# Mutating a minibinder against a DUF922 domain-containing protein

The target is a DUF922 domain-containing protein from Flavobacteriales, or possibly one domain of it: MVYRIVLSFCLLLFWSSTPNDELMTWHPNLKLEWKNFRGKPQPNTNAVAVTASGITFEYSVKETGKTVLAFTAKVKTHFYPKRSWYVKERANDYILAHEQLHFDITELHARKFRKQIEKLKVSNHIREDLQQRHQSINKQLADMQNLYDTESNNSINKEQQDKWAAYVKKELSNLDAYSYKD

The starting minibinder has 66 residues: SIKEIRVKITVPTQRKNLQLKKKKGKGKGKSDADELLELLLLQLQQQKEQPKVITTVEAEEIDLDN

This is the structural model for those sequences.
């Protein structure tokens, strides 16, 4: 018997599911280009770009009665082209680098999450452990994304953005062992 | 009986790059204090705006005895 439960916090009144939301998976040899930002720009805004990214977390738990036998987990980092947009008249390479770093910071936290999952042992609390790690990593991700925007002044402070780019590059390299593997 | 529970969670988060728009010709009456105030108000807007997040959770239970 298969139960499928879909819960969306988007609060939309009628479900016009975007079940095939376009995705780009983070990859070290793949850099974002403005052509990947396919959403419609919002009018009357100070935003020059919007980057939509996030961690896709899949796990399974095999049980008999109340005993957990095994678990698996898969963590991917996704960019959402149709939820991302830019203002063509304002775009430049440095603004694009700012958006790329948002995507890289998401991957950094995916690698941290994979490392934490690797340390988990099979237990009767594995679902709670996985859920707690997921919630914690997404809080850390949000905190770092907010700090990055604040310190770089949304790409306006070039010195700080360059320092952030070097920092994230170093942190990704330190966690290269936790790159996504097929 | 053996059961498998599969869960998929996504947390797509939109982050806005807020910057002051370029103005047509910097007016002579605009002081450094006015520009600083505009920048501070934009930074305050950034701090107060929540990222747009759509969280989805898909779960299914598979009875492996059948």
């Amino acid at each position: 018997m298969v139960y499928r439960i879909v819960l969306s916090f988007c609060l939309l009144l009628f479900w016009s599911s975007t079940p095939n939301d376009e995705l780009m998976t983070w990859h070290p040899n793949l850099k974002l280009e403005w052509k990947n930002f396919r959403g419609k720009p919002q009018p009357n805004t100070n935003a020059v770009a919007v980057t939509a990214s996030g961690i896709t977390f899949e796990y399974s738990v095999k049980e008999t009665g109340k005993t957990v036998l095994a678990f698996t987990a898969k963590v991917k980092t996704h960019f959402y082209p149709k939820r991302s947009w830019y203002v063509k008249e304002r775009a430049n390479d440095y603004i694009l680098a700012h958006e790329q770093l948002h995507f890289d910071i998401t991957e950094l936290h995916a690698r941290k999450f994979r490392k934490q999952i690797e340390k988990l042992k099979v237990s009767n609390h594995i679902r709670e452990d996985l859920q707690q790690r997921h919630q914690s990593i997404n809080k850390q991700l949000a905190d770092m994304q907010n700090l990055y925007d604040t310190e770089s002044n949304n790409s306006i402070n070039k010195e700080q953005q360059d320092k952030w780019a070097a920092y994230v590059k170093k942190e990704l390299s330190n966690l290269d062992a936790y790159s996504y593997k097929d | 009986s053996i059961k498998e529970i599969r869960v998929k969670i996504t947390v797509p988060t939109q982050r806005k790059n807020l910057q002051l728009k370029k103005k047509k010709g910097k007016g002579k009456g605009k002081s450094d204090a006015d520009e600083l105030l505009e920048l501070l108000l934009l930074q305050l807007q950034q701090q107060k705006e929540q990222p747009k997040v759509i969280t989805t959770v898909e779960a299914e239970e598979i009875d492996l005895d059948n």

The site follows a stretch of target strand from V48 to T64, bordered by helices and loops. The binder lays its first strand alongside, pairing backbone to backbone, while a loop, a helix and a second strand add outlying contacts.

All structures and binding effects described here are computed, not measured. Each candidate is compared with the reference, the best design so far. Target residues are always labelled as such, and all others belong to the binder.

## 1. What do I9→G and E61→I do?

I9 pairs with the backbone of target F57 and rests against target H134, while E61 has no lasting contact. The candidate is predicted to bind worse and is dropped. G9 keeps the pairing but loses the packing, and I61 stays unengaged. Glycine's missing side chain and poor strand propensity are likely causes, though the mutations are not tested separately. New salt bridges, from K8 to target E58 and R15 to target D149, do not compensate.

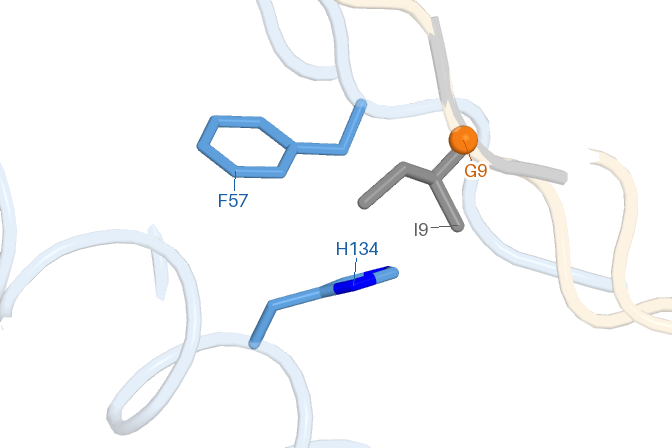
I9→G beside target F57 and H134, with the old side chain gray, the new one orange and target residues blue. These views use one predicted model apiece and draw its polar contacts as dashes; a bond that most other predictions lack is treated as absent in the text.

## 2. How do V7→L, R15→N and T56→Y fare?

V7 pairs with and leans on target Y59. R15 pairs with target T51, lies against target H102 and Q145, and hydrogen-bonds to target N146. Binder T56 has no regular partner.

The combination is predicted to be about neutral, so the reference stands. L7 and N15 preserve those contacts except the bond to target N146, and Y56 grazes target S16 and R83. Elsewhere, N17 gains a hydrogen bond while T10 and Q46 lose contacts. The intact backbone pairing may explain the tolerance.

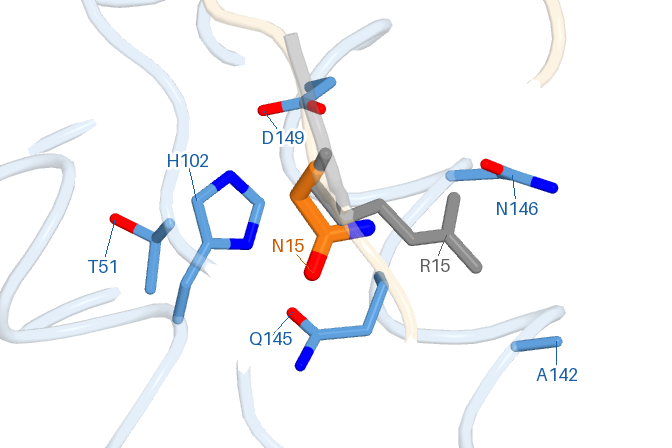
R15→N among target T51, H102, Q145 and N146.

## 3. What follows from T10→N, L20→Y and A59→Q?

T10 sits against target T56, the L20 backbone hydrogen-bonds to target R90, and A59 makes no consistent contact. Predicted binding hardly moves, and nothing is kept. N10 hydrogen-bonds to target T56, but Y20 only brushes target N46 and R90. One polar contact may simply offset the loss of another.

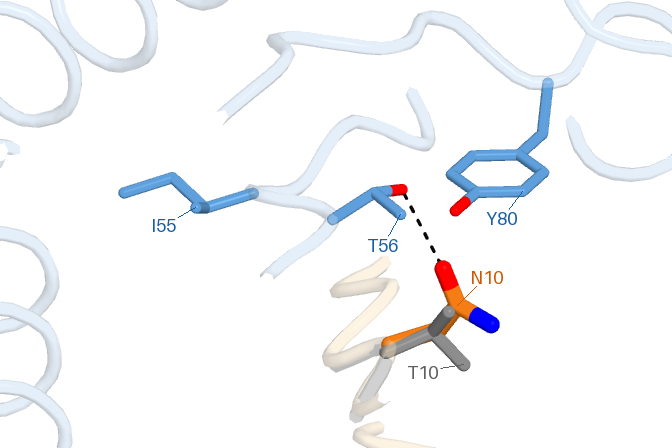
T10→N near target I55, T56 and Y80.

## 4. What is the effect of S1→K, I2→E and K21→R?

The S1 backbone bonds to target T64. I2 lightly touches target E63 and T64, as K21 does target T45, N46 and R90. These mutations are predicted to be roughly neutral together and are left behind.

K1 loses the backbone bond. E2 forms a salt bridge with target K62 and meets target L69. R21 bonds to the target T45 backbone but lies against target R90, another positive charge. Gains and costs plausibly cancel.

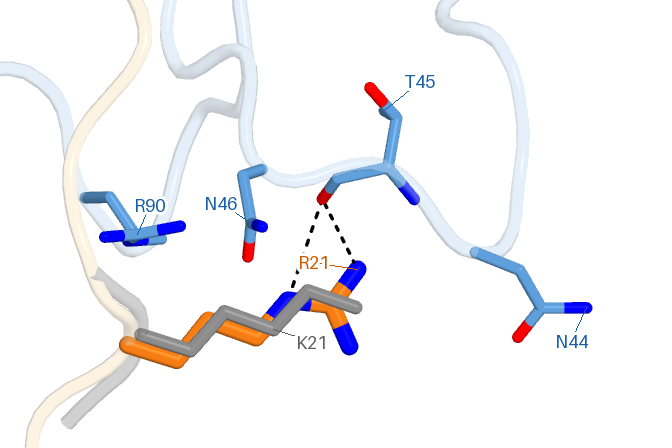
K21→R beside target T45, N46 and R90.

## 5. What happens with E4→M and K16→A?

E4 rests on target S60, and K16 on target V50. The candidate is predicted to bind much like the reference, which stays. M4 keeps its packing, A16 only skims target A47, A49 and V50, and R15 loses its packing against target H102. A long side chain at position 16 appears dispensable.

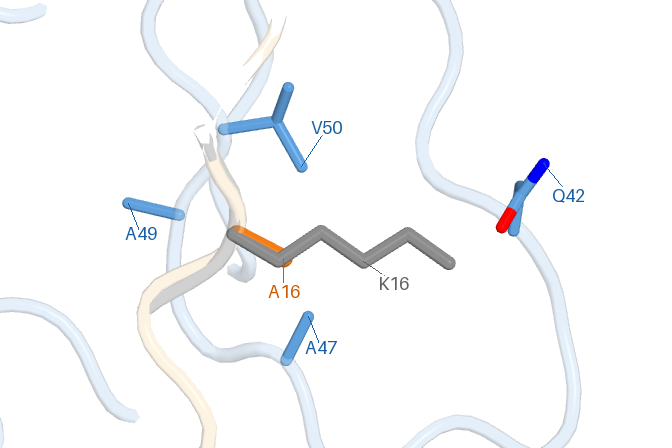
K16→A near target A47, A49 and V50.

## 6. How do T55→E and E61→W affect the design?

Neither T55 nor E61, both in the second strand, contacts the target steadily. The prediction is essentially neutral, and neither mutation is retained. E55 grazes target H134, W61 grazes target E63 and R127, and I5 gains packing with target V61. Even tryptophan probably buries too little surface here to matter.

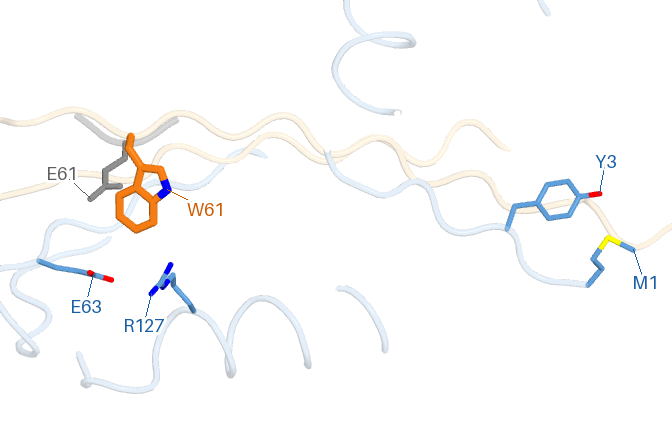
E61→W with target M1, Y3, E63 and R127.

## 7. What comes of K8→R, I54→L and T56→I?

K8 lies across target T56 and E58, I54 just reaches target R83, and binder T56 lacks a stable contact. Little change in binding is predicted, so the reference holds. R8 keeps the packing and adds a salt bridge to target E58, while L54 and I56 make only glancing contacts. Competition from water may limit the bridge's value.

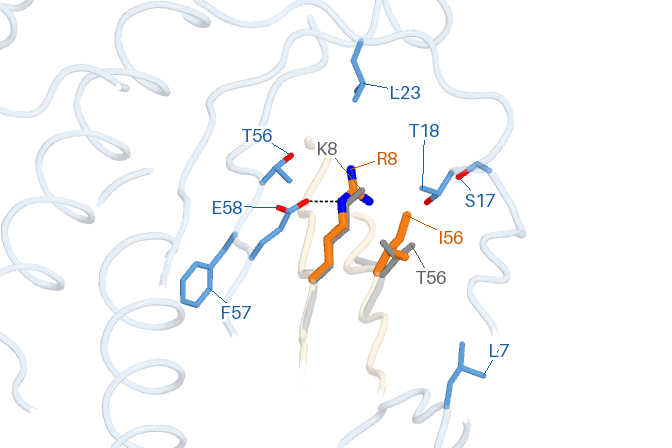
K8→R and T56→I with target S17, T56 and E58.

## 8. What do K21→R, T55→R and E60→Q change?

K21 brushes target T45, N46 and R90, whereas T55 and E60 have no lasting partners. This set is predicted to be near neutral and is not adopted. R21 again bonds to the target T45 backbone while pressing against target R90, so repulsion may offset the bond. R55 and Q60 stay unengaged, and K8 loses its packing with target T56.

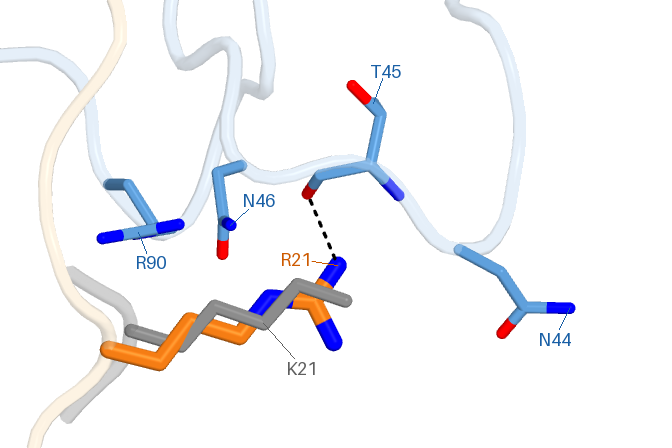
K21→R near target N44, T45, N46 and R90.

## 9. How does the design respond to L20→P and L36→A?

L20, in the loop after the first strand, bonds through its backbone to target R90. L36, in the helix, has no regular target contact. The pair is predicted to be beneficial, and this candidate becomes the reference.

P20 keeps the bond and settles against target I156, while A36 remains off the interface. K22 gains packing with target R90, and N17 loses packing with target N154. Proline may stiffen the loop while offering its nonpolar ring to the isoleucine, although a contribution from A36 cannot be excluded.

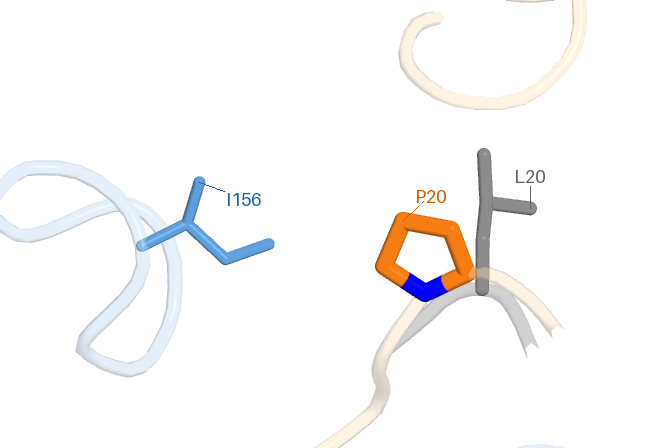
L20→P beside target I156.

## 10. Where do E4→Q, P12→V and A59→Q lead?

In the new reference, E4 touches and hydrogen-bonds to target S60, P12 rests on target Y80 and R83, and A59 grazes target F9. The candidate is predicted to bind better, so all three mutations join the reference.

Q4 keeps only the hydrogen bond, and Q59 brushes target R127. V12 sits against target A52 and Y80, and neighbouring V11 now pairs with the target I55 backbone, though T10 and K22 lose packing. Proline tends to disrupt strands and valine suits them, so more regular pairing is a plausible cause, but V12 is not tested alone.

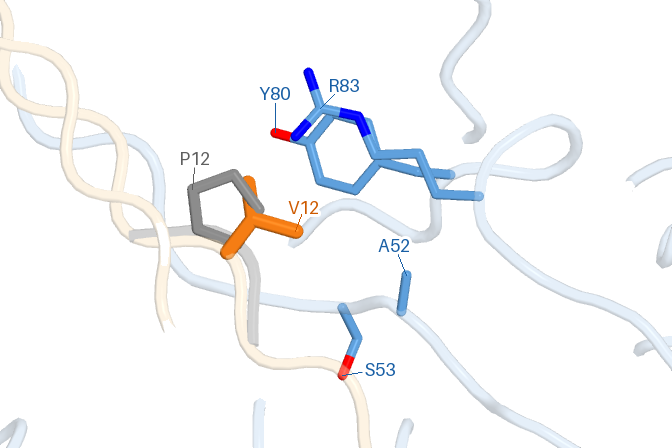
P12→V among target A52, S53, Y80 and R83.

## 11. What results from K8→R, V11→T and V12→L?

K8 contacts target T56 and E58, V11 pairs with target I55, and V12 meets target A52 and Y80. The effect is predicted to be about neutral, leaving the reference in place. R8 again bridges to target E58, T11 preserves the pairing, and L12 additionally reaches target R83. With the strand already paired, these extra contacts seem to add little.

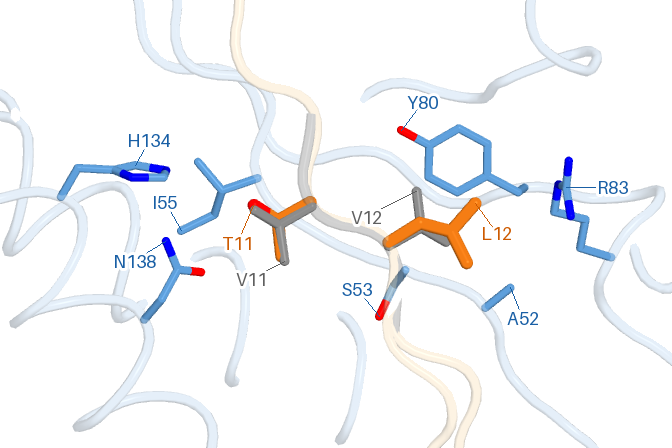
V12→L and V11→T near target A52, I55, Y80 and R83.

## 12. How do Q4→E and Q45→E compare with the reference?

Q4 hydrogen-bonds to target S60, and Q45, in the helix, to target N46. Binding is predicted to be similar, and both glutamines stay. The glutamates maintain both bonds, and E4 also lies against target S60 and K62. I2 loses its packing with target K62, while the Q19 backbone bonds to target R90. Either an amide or an acid apparently serves at these positions.

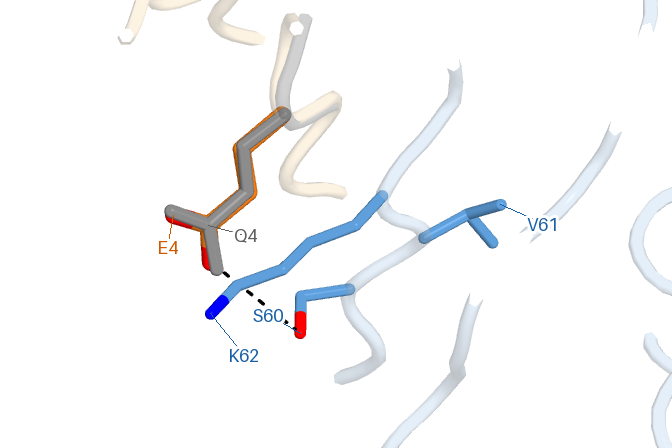
Q4→E beside target S60, V61 and K62.

## 13. What about R15→I, K22→F and L64→Y?

R15 pairs with target T51, leans on target Q145 and bonds to target N146. K22 skims target R90, and L64 rests on target K62. Together the mutations are predicted to be roughly neutral, and none carries forward.

I15 trades the bond to target N146 for packing with target H102, while F22 and Y64 hold no steady contacts. Elsewhere, V11 meets target N138, and Q19 and K21 engage target R90, perhaps balancing the losses.

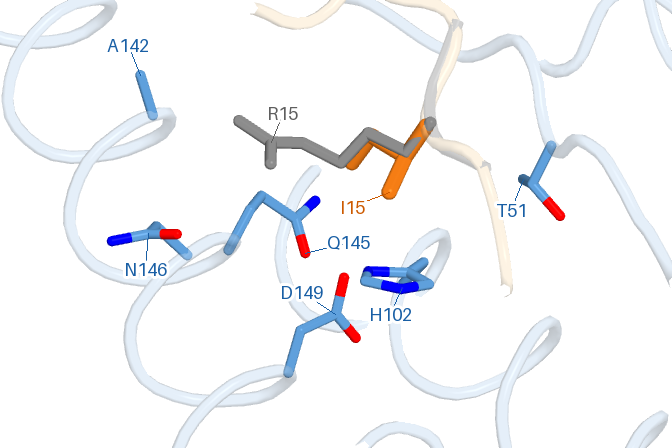
R15→I among target T51, H102, Q145 and N146.

## 14. What do Q4→E, V12→I and Q45→E do together?

Q4 and Q45 bond to target S60 and N46 respectively, and V12 touches target A52 and Y80. No clear change in binding is predicted, so the reference remains. Both hydrogen bonds go, although E4 packs against target S60 and K62. I12 shifts to target Y80 and R83, I2 loses its packing, and Q19 bonds to target R90. This looks like an even exchange.

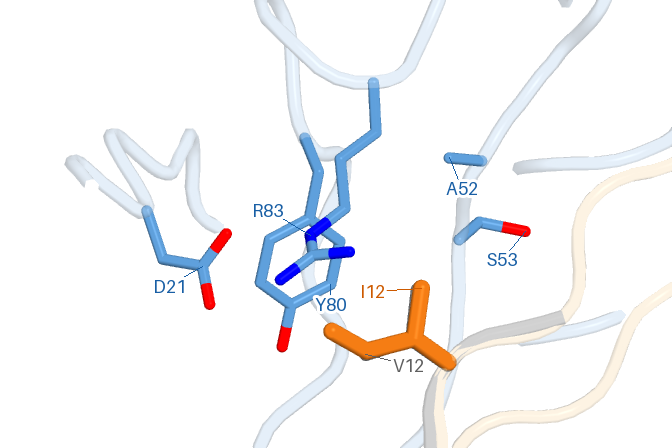
V12→I near target A52, Y80 and R83.

## 15. How do V12→I, D34→E and Q45→E turn out?

V12 lies against target A52 and Y80, D34 has no stable target partner, and Q45 bonds to target N46. The set is predicted to be close to neutral and is put aside. I12 contacts target Y80 and R83, E34 stays unengaged, and E45 keeps its bond. R15 gains a bond to the target A142 backbone, and Q19 one to target R90. The contacts do not explain why no benefit follows.

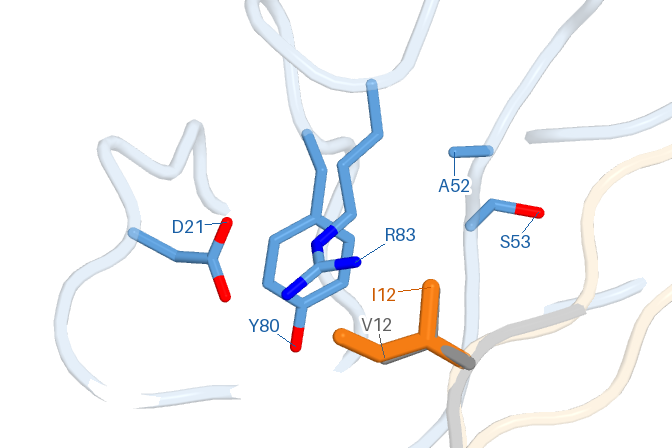
V12→I with target D21, A52, S53, Y80 and R83.

## 16. What is the outcome of K8→T, V11→A and T13→V?

K8 covers target T56 and E58, while V11 and T13 pair with target I55 and S53 respectively. This candidate is predicted to bind about as well as the reference and does not replace it. A11 and V13 keep their pairing. T8 makes only light contact, but R6 gains packing and a salt bridge with target E58, possibly standing in for the lysine.

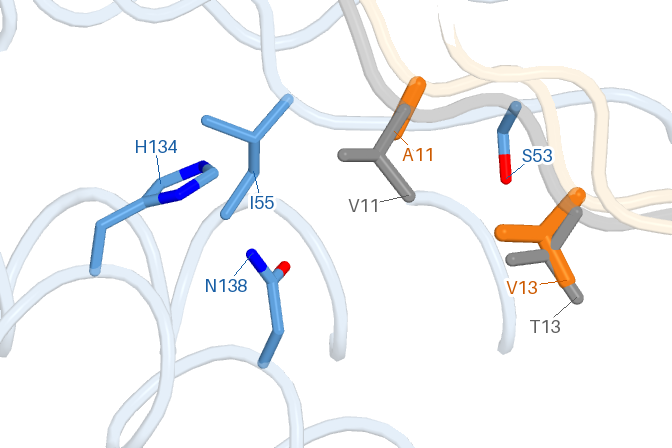
V11→A and T13→V near target S53, I55, H134 and N138.

## 17. How do Q4→E and V12→I fare as a pair?

Q4 bonds to target S60, and V12 rests on target A52 and Y80. The pair is predicted to be essentially neutral and is not kept. E4 retains the bond and packs against target S60 and K62, as I2 loses its hold on the latter. I12 again trades target A52 for target R83. Contacts seem to be redistributed without net gain.

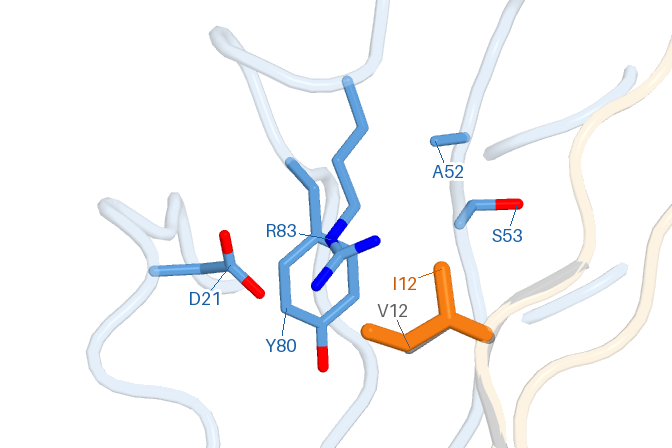
V12→I beside target A52, S53, Y80 and R83.

## Which design comes out best?

Candidate 10 is the best overall and is predicted to bind better than the start, with a confidently modelled interface. It carries E4→Q, P12→V, L20→P, L36→A and A59→Q.

Its sequence is: SIKQIRVKITVVTQRKNLQPKKKKGKGKGKSDADEALELLLLQLQQQKEQPKVITTVEQEEIDLDN

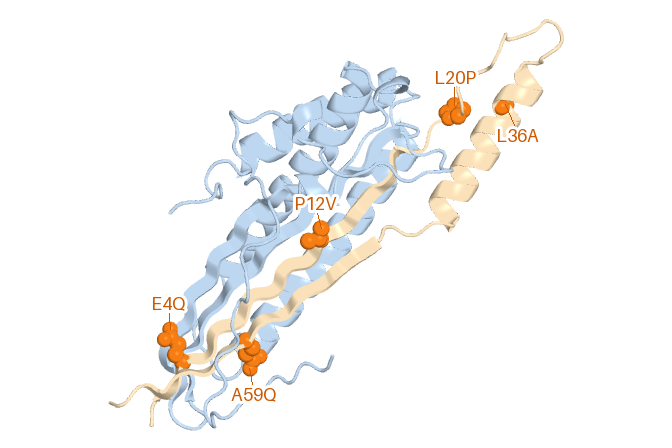
The final complex, with the target pale blue, the binder pale orange and side chains that differ from the start as orange spheres.

## What does this target want from a binder?

The predictions favor a long, regular strand, with binder positions 3, 5, 7, 9, 11, 13, 15, 17 and 19 pairing to the target backbone. Polar side chains secure one end: N17 bonds to target E99, Q19 to target N154 and S155, and Q14 to the target R83 backbone. These three are never mutated, so their importance is inferred from contacts alone.

The favored nonpolar residues are isoleucine at 9 against target H134, valine at 12 against target Y80, and proline at 20 against target I156, though each is judged alongside other mutations. Leucine and isoleucine appear to serve about equally at 12. Positions 4, 8, 11, 15 and 16 tolerate varied side chains.

The predictions argue against glycine at 9 and proline at 12, both within the paired strand. Extra salt bridges and bulky residues on the second strand bring no clear predicted gain.